# Side-chain swaps in a nanobody against a Silvimonas protein

The target was a surface-adhesin protein E-like domain-containing protein from Silvimonas, possibly a single domain of it.

Target sequence: MLPLLLATTLFSLDGTNQIDMDSVKRMGNVVTVRMATSGLKLDKDPRIANALSDLELDCTAHKARIVDSFYFDQGYKLVNKTPPHDSKLTPYTDDSVFALVEAKLCDVPALLPAPAPASTK

Starting nanobody, numbered sequentially along the chain: QVQLVESGGGLVQAGGSLRLSCAASGAIFILYAMTWFRQAPGKEREFVAAVSGYGDITTYLPSVKGRFTISRDNAKNTVYLQMSSLKPEDTAVYYCGGIRGRRSTNPEDIDYWGQGTQVTVSS

This is the structural model for those sequences.
Amino acid sequence: MLPLLLATTLFSLDGTNQIDMDSVKRMGNVVTVRMATSGLKLDKDPRIANALSDLELDCTAHKARIVDSFYFDQGYKLVNKTPPHDSKLTPYTDDSVFALVEAKLCDVPALLPAPAPASTK
Amino acid sequence: QVQLVESGGGLVQAGGSLRLSCAASGAIFILYAMTWFRQAPGKEREFVAAVSGYGDITTYLPSVKGRFTISRDNAKNTVYLQMSSLKPEDTAVYYCGGIRGRRSTNPEDIDYWGQGTQVTVSS
């Protein structure tokens, strides 16, 4: 079955990475999101062209992890997956995709101490 | 080292328009929320407008909303303030500021400042 990952609102972080805006979940300063990566060329498995990864990011601590990944061929047929990892949140550098996720998802109105503009629901 | 350089200030008649620019170097620009502040003589630095790193979220001082537009061109590492319907009370030195992460209206949250550009609106 072709994945449900394409039936949602995607936001492009860069030329190869998109996040599923409908998958975003927030608990305090921690955000989780599903990211789609395209254009993969892996020597170990040349069938892999696309990935879907679940990310966890702490917007305050500036730490993140990949929770799991699913790997697909050009036709979006699942060809491999990693099991959920027993990993901890770790710092990331400004050149990582996590910094782009931070730039998109950690600047939210609830965290902005700004003058309250008139709002229309 | 991060540098911010403002330009585009000058003297303009009331009701006129002006576009300020702030060019950034020494940083990965999209990671910074960009902000304009202004300071009139004898007053504290006042928030004017802010834009998120991707440019999709903006915040304005209520008195400039509808007259000023903040925008950014991430390919040129530049943030702009388009000012229209200018009034004498808009006279100030305008400062560009950058924050790693999210927007803020508090000048103490700004990581980097430009040197400022003078805007003078005559009646």

All structures and outcomes here were computed by structure prediction, and no binding was measured.

## Trial 1: R100L

R100L greatly reduced predicted binding, and the starting nanobody remained the working design. In CDR3, R100 had formed salt bridges with target D94 and E102. Leucine cannot pair with these acids, which probably explains why the variant could not be docked reliably.

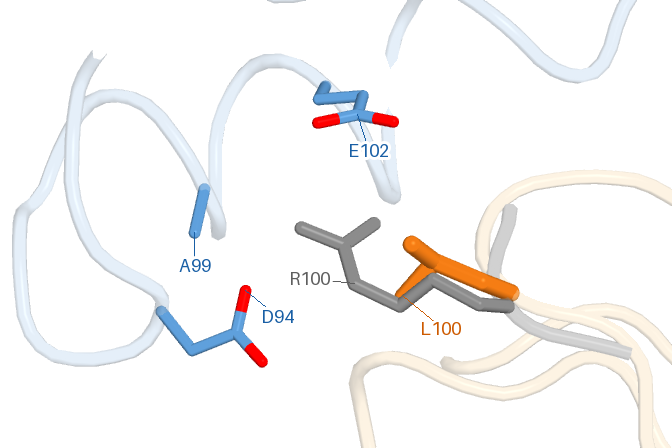
R100L laid onto the earlier pose beside target D94, A99 and E102, with the old side chain gray, the new one orange and target residues blue. Dashes in these pictures mark polar contacts in a single prediction; the discussion ignores those that don't recur across predictions.

## Trial 2: I30D/L31N/S104E

I30D/L31N/S104E gave a large predicted loss and was discarded. In CDR1, L31 had packed against target D94 and A99, and I30 had grazed target L100 and A103; S104 in CDR3 had no stable contact. The variant's placement was uncertain. Polar replacements may suit this partly hydrophobic patch poorly, though no single swap could be blamed.

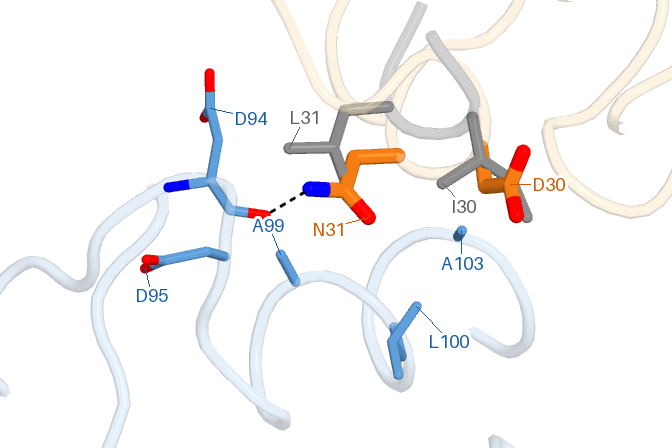
I30D and L31N near target D94, A99, L100 and A103.

## Trial 3: R102Y

R102Y was predicted to be harmful and was not kept. R102 in CDR3 had rested against target D107, whereas the tyrosine variant had no dependable pose. A positive charge may be useful beside this acidic loop residue, even without a salt bridge.

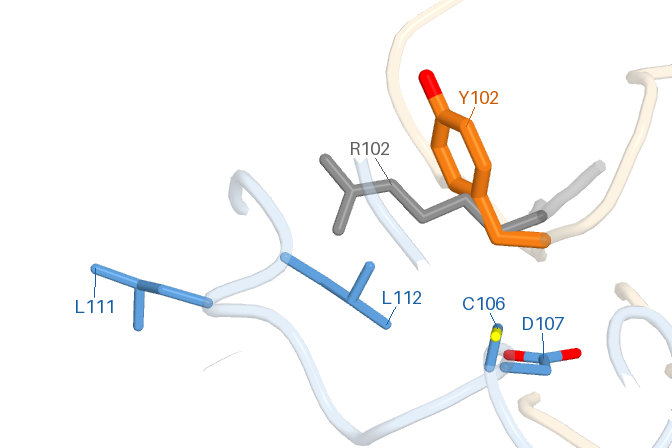
R102Y near target C106, D107, L111 and L112.

## Trial 4: S52L/T59F/R103G

With S52L/T59F/R103G, the modelled interface deteriorated sharply, and the set was dropped. R103 in CDR3 had held target D107 through packing, a salt bridge and a backbone hydrogen bond. In CDR2, S52 had only brushed that residue and T59 had no lasting contact. Losing the arginine plausibly contributed to the unresolved pose, but so might either bulky addition.

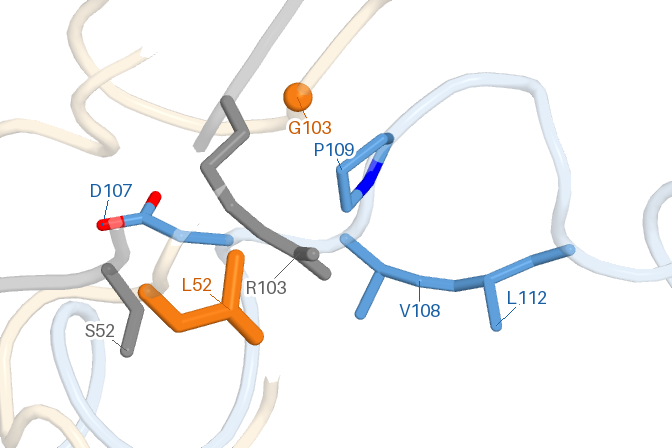
S52L and R103G near target D107, V108 and P109.

## Trial 5: D56Y/G101Y/R102Q

Predicted binding fell steeply with D56Y/G101Y/R102Q, which was rejected. The swaps removed the salt bridge from D56 in CDR2 to target K104 and replaced the arginine lying against target D107. They also put a ring where G101 in CDR3 had lightly touched target E102 and D107. No reliable pose emerged, and lost charge could not be separated from possible crowding.

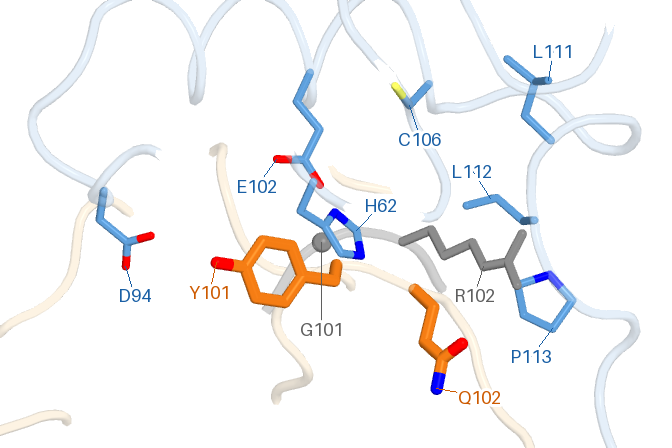
G101Y and R102Q near target H62, E102 and C106.

## Trial 6: S52H

S52H was predicted to be very harmful, so serine stayed. S52 had made only glancing contact with target D107, yet the histidine variant could not be placed with confidence. The position may have too little room for a larger side chain.

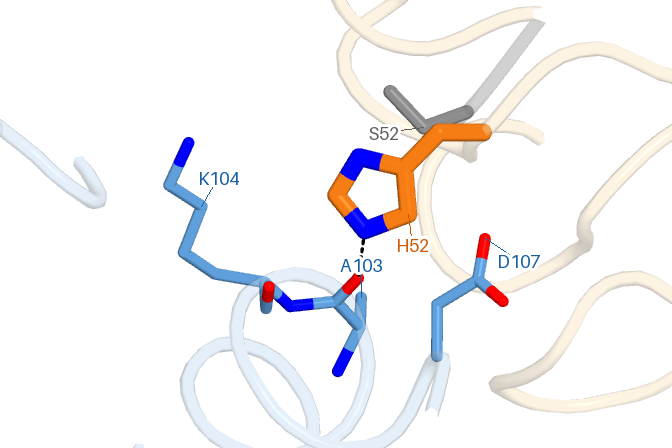
S52H near target A103, K104 and D107.

## Trial 7: G101S

G101S improved predicted binding and entered the working design. Where glycine had merely skimmed the target, serine packed against and hydrogen-bonded to target E102, and formed a backbone-to-backbone hydrogen bond with target D107. The pose shifted, bringing binder L31 against target E102 and letting binder R100 pack against and hydrogen-bond to target H62. A small hydroxyl-bearing side chain appeared to suit the helix's carboxylate well.

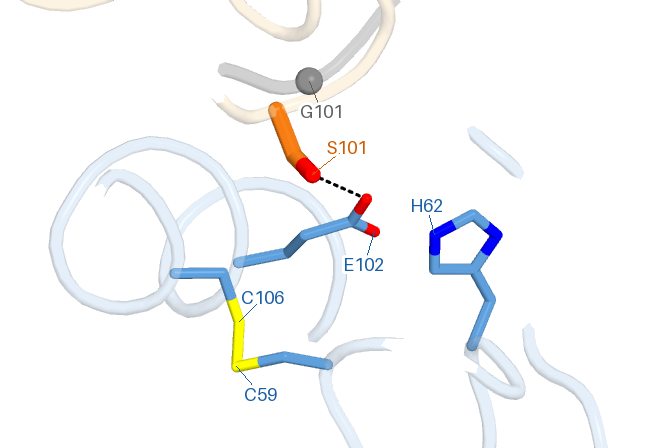
G101S near target H62, E102 and C106.

## Trial 8: R103P/S104A/T105L

The CDR3 swaps R103P/S104A/T105L brought a predicted loss and were set aside. L105 packed against target A110 and L111, while P103 and A104 only grazed target A110. Position 103 no longer held target D107. As the pose moved, binder L31 left target E102, binder R102 left target D107, and binder R100 lost its hydrogen bond to target H62. The new hydrophobic packing apparently did not compensate.

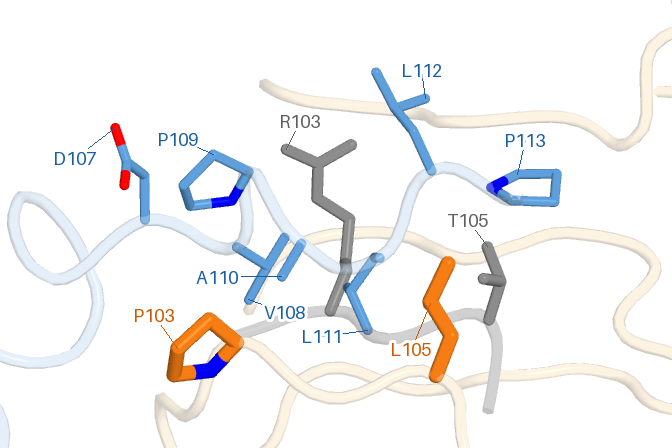
R103P and T105L near target D107, A110 and L111.

## Trial 9: I28T

I28T yielded a predicted gain and was carried forward alongside G101S. Isoleucine in CDR1 had packed against target D94, which threonine scarcely reached. No new contact explained the gain, although a smaller, more polar side chain may be a better neighbor for an aspartate.

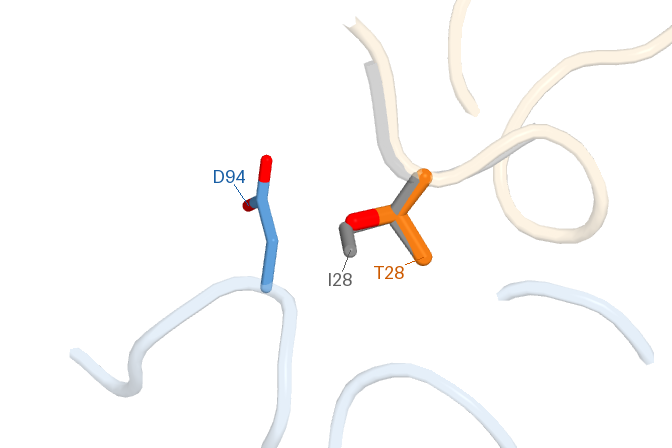
I28T beside target D94.

## Trial 10: T28M

Predicted binding was reduced by T28M, and threonine was retained. Methionine packed against target D94 and D95, making more contact than threonine had. Covering acidic groups with a nonpolar chain may cost them water without supplying a polar partner.

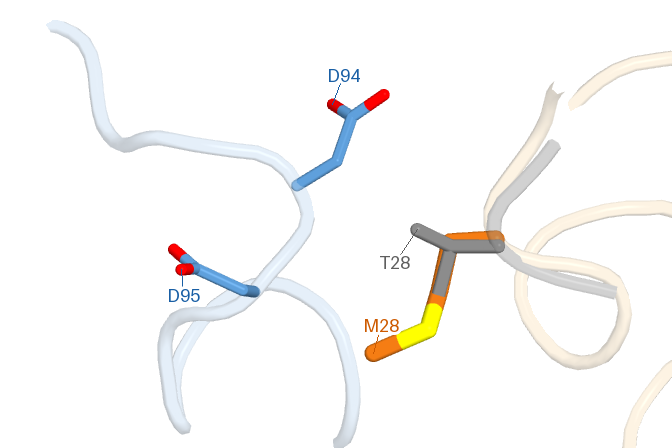
T28M beside target D94 and D95.

## Trial 11: T28L

The modelled interface deteriorated markedly with T28L, which was not adopted. Leucine pressed against target D94, but the pose shifted and binder L31 lost its packing on that residue. Isoleucine, methionine and leucine had thus all fared worse than threonine, suggesting that hydrophobic bulk was unwelcome here.

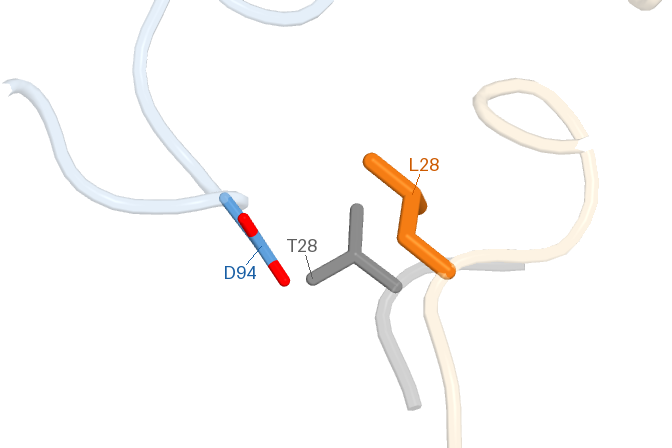
T28L beside target D94.

## Trial 12: L31A

L31A caused a large predicted loss, so leucine stayed. L31 had packed against target D94, A99 and E102, whereas alanine made only faint contact with target A99 and A103. Binder T28 gained a hydrogen bond to the backbone of target D94, but this seemingly could not replace leucine's fit between loop and helix.

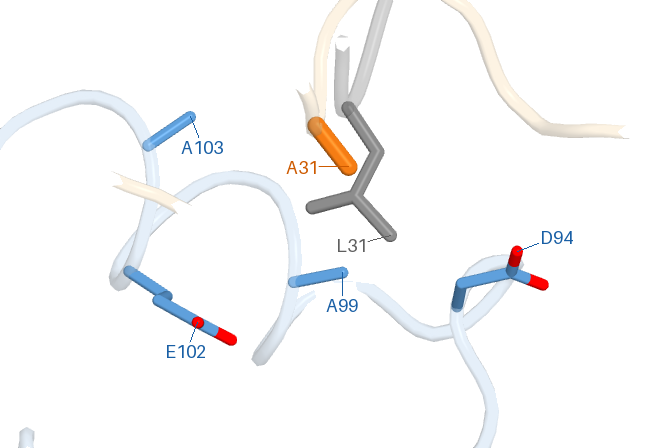
L31A near target D94, A99, E102 and A103.

## Trial 13: R102E

R102E was predicted to be strongly harmful and was discarded. The pose moved, and glutamate hardly reached target D107, against which arginine had packed. Repulsion between the two acids was a likely factor, consistent with the earlier loss when tyrosine removed the positive charge.

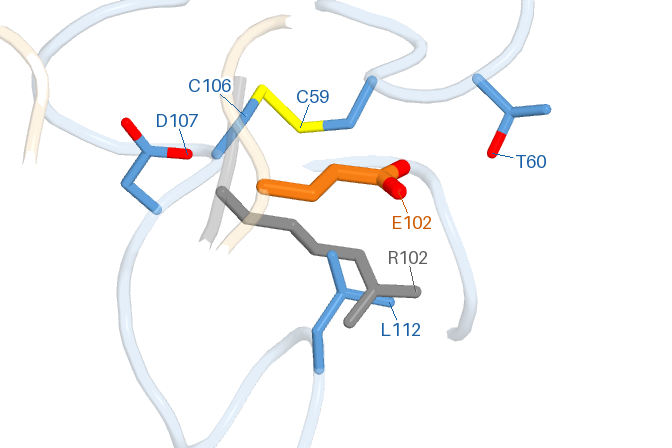
R102E near target C106, D107 and L112, with the old binder laid onto the new pose.

## Trial 14: T28R/R100N/R103K

T28R/R100N/R103K greatly reduced predicted binding and left the working design as it was. R28 hydrogen-bonded to the backbone of target D94 and packed against target L100. However, N100 kept none of arginine's contacts with target H62, D94 and E102, and K103 failed to hold target D107 despite its charge.

In the shifted pose, binder R102 left target D107 for a salt bridge with target E102, which lost its packing with binder L31 and its hydrogen bond to binder S101. The two arginine replacements were plausible causes, but their effects were not separated from that of T28R.

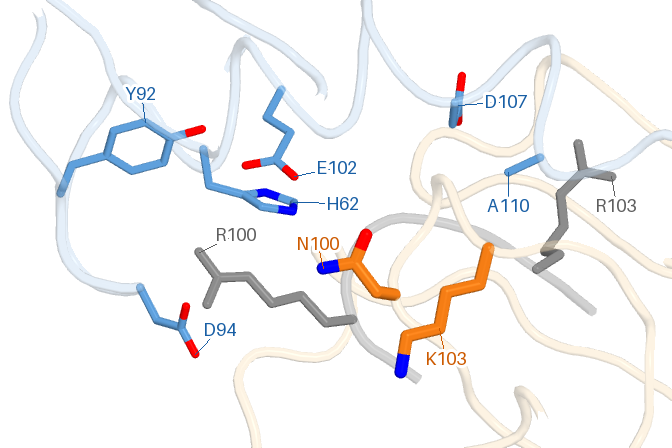
R100N and R103K near target H62, D94, E102 and D107.

## Trial 15: T28E/Y54N/R103S

A large predicted loss followed T28E/Y54N/R103S, and the set was rejected. Y54 in CDR2 had packed against target F11, L13, A103 and K104 and hydrogen-bonded to the backbone of target L13, a span asparagine is probably too small to cover. The swaps also placed an acid near target D94 and removed an arginine from target D107. Any of these could have left the pose undetermined.

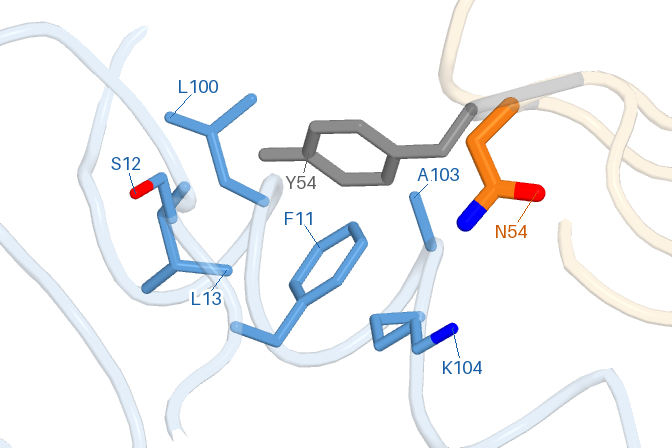
Y54N near target F11, L13, A103 and K104.

## Trial 16: I99S/N106K/D111T

I99S/N106K/D111T was predicted to be helpful and joined the working design. None of these CDR3 positions had held a stable target contact, and afterwards only K106 brushed the target, at P115. The contacts did not explain the gain. A more positive net charge or altered loop preferences might have contributed, but no swap was tested alone.

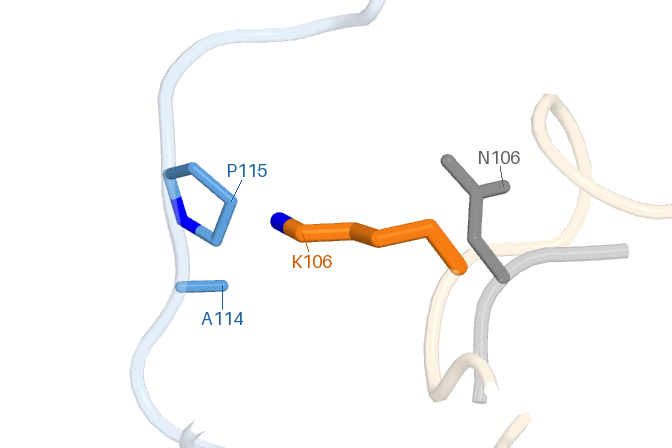
N106K near target A114 and P115.

## The resulting design

The best design carried I28T/I99S/G101S/N106K/D111T. Its predicted binding was greatly improved over the start, and its interface was modelled with confidence.

Final sequence: QVQLVESGGGLVQAGGSLRLSCAASGATFILYAMTWFRQAPGKEREFVAAVSGYGDITTYLPSVKGRFTISRDNAKNTVYLQMSSLKPEDTAVYYCGGSRSRRSTKPEDITYWGQGTQVTVSS

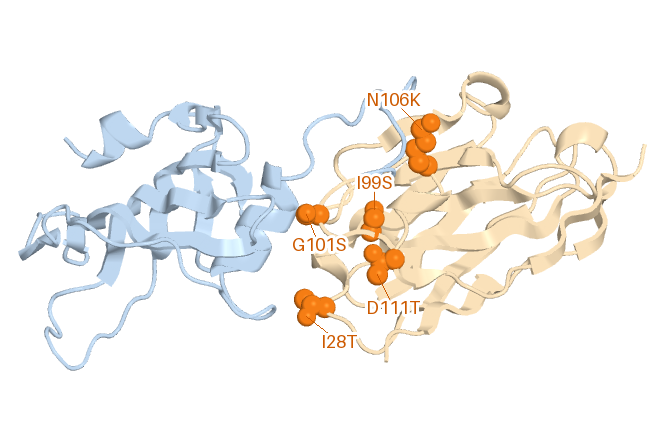
The final complex, with the target pale blue, the binder pale orange and side chains that differ from the start shown as orange spheres.

## What the target asks of a binder

The predictions favored positive and hydrogen-bonding CDR3 side chains facing the target's acids. In the final model, binder R100 formed a salt bridge with target E102 and a hydrogen bond with target H62, binder S101 hydrogen-bonded to target E102 and D107, and binder R103 gripped target D107. Arginine was also preferred at binder position 102, although it was not among the final model's main contacts.

Hydrophobic packing came from binder L31 against target D94, A99 and E102, and binder I30 against target L100. In CDR2, the ring of Y54 lay against target F11, L13, A103 and K104, while binder D56 paired with target K104. The roles of binder I30, Y54, D56 and R103 were less certain, since they were only changed in combination.

The predictions also favored small polar residues at binder positions 28, 52 and 101. They argued against hydrophobic bulk at 28, larger side chains at 52, shrinking L31, removing the charge of R100 and placing an acid at 102. Extra contact was not a predicted gain in itself, particularly when it came with a shift that broke existing contacts.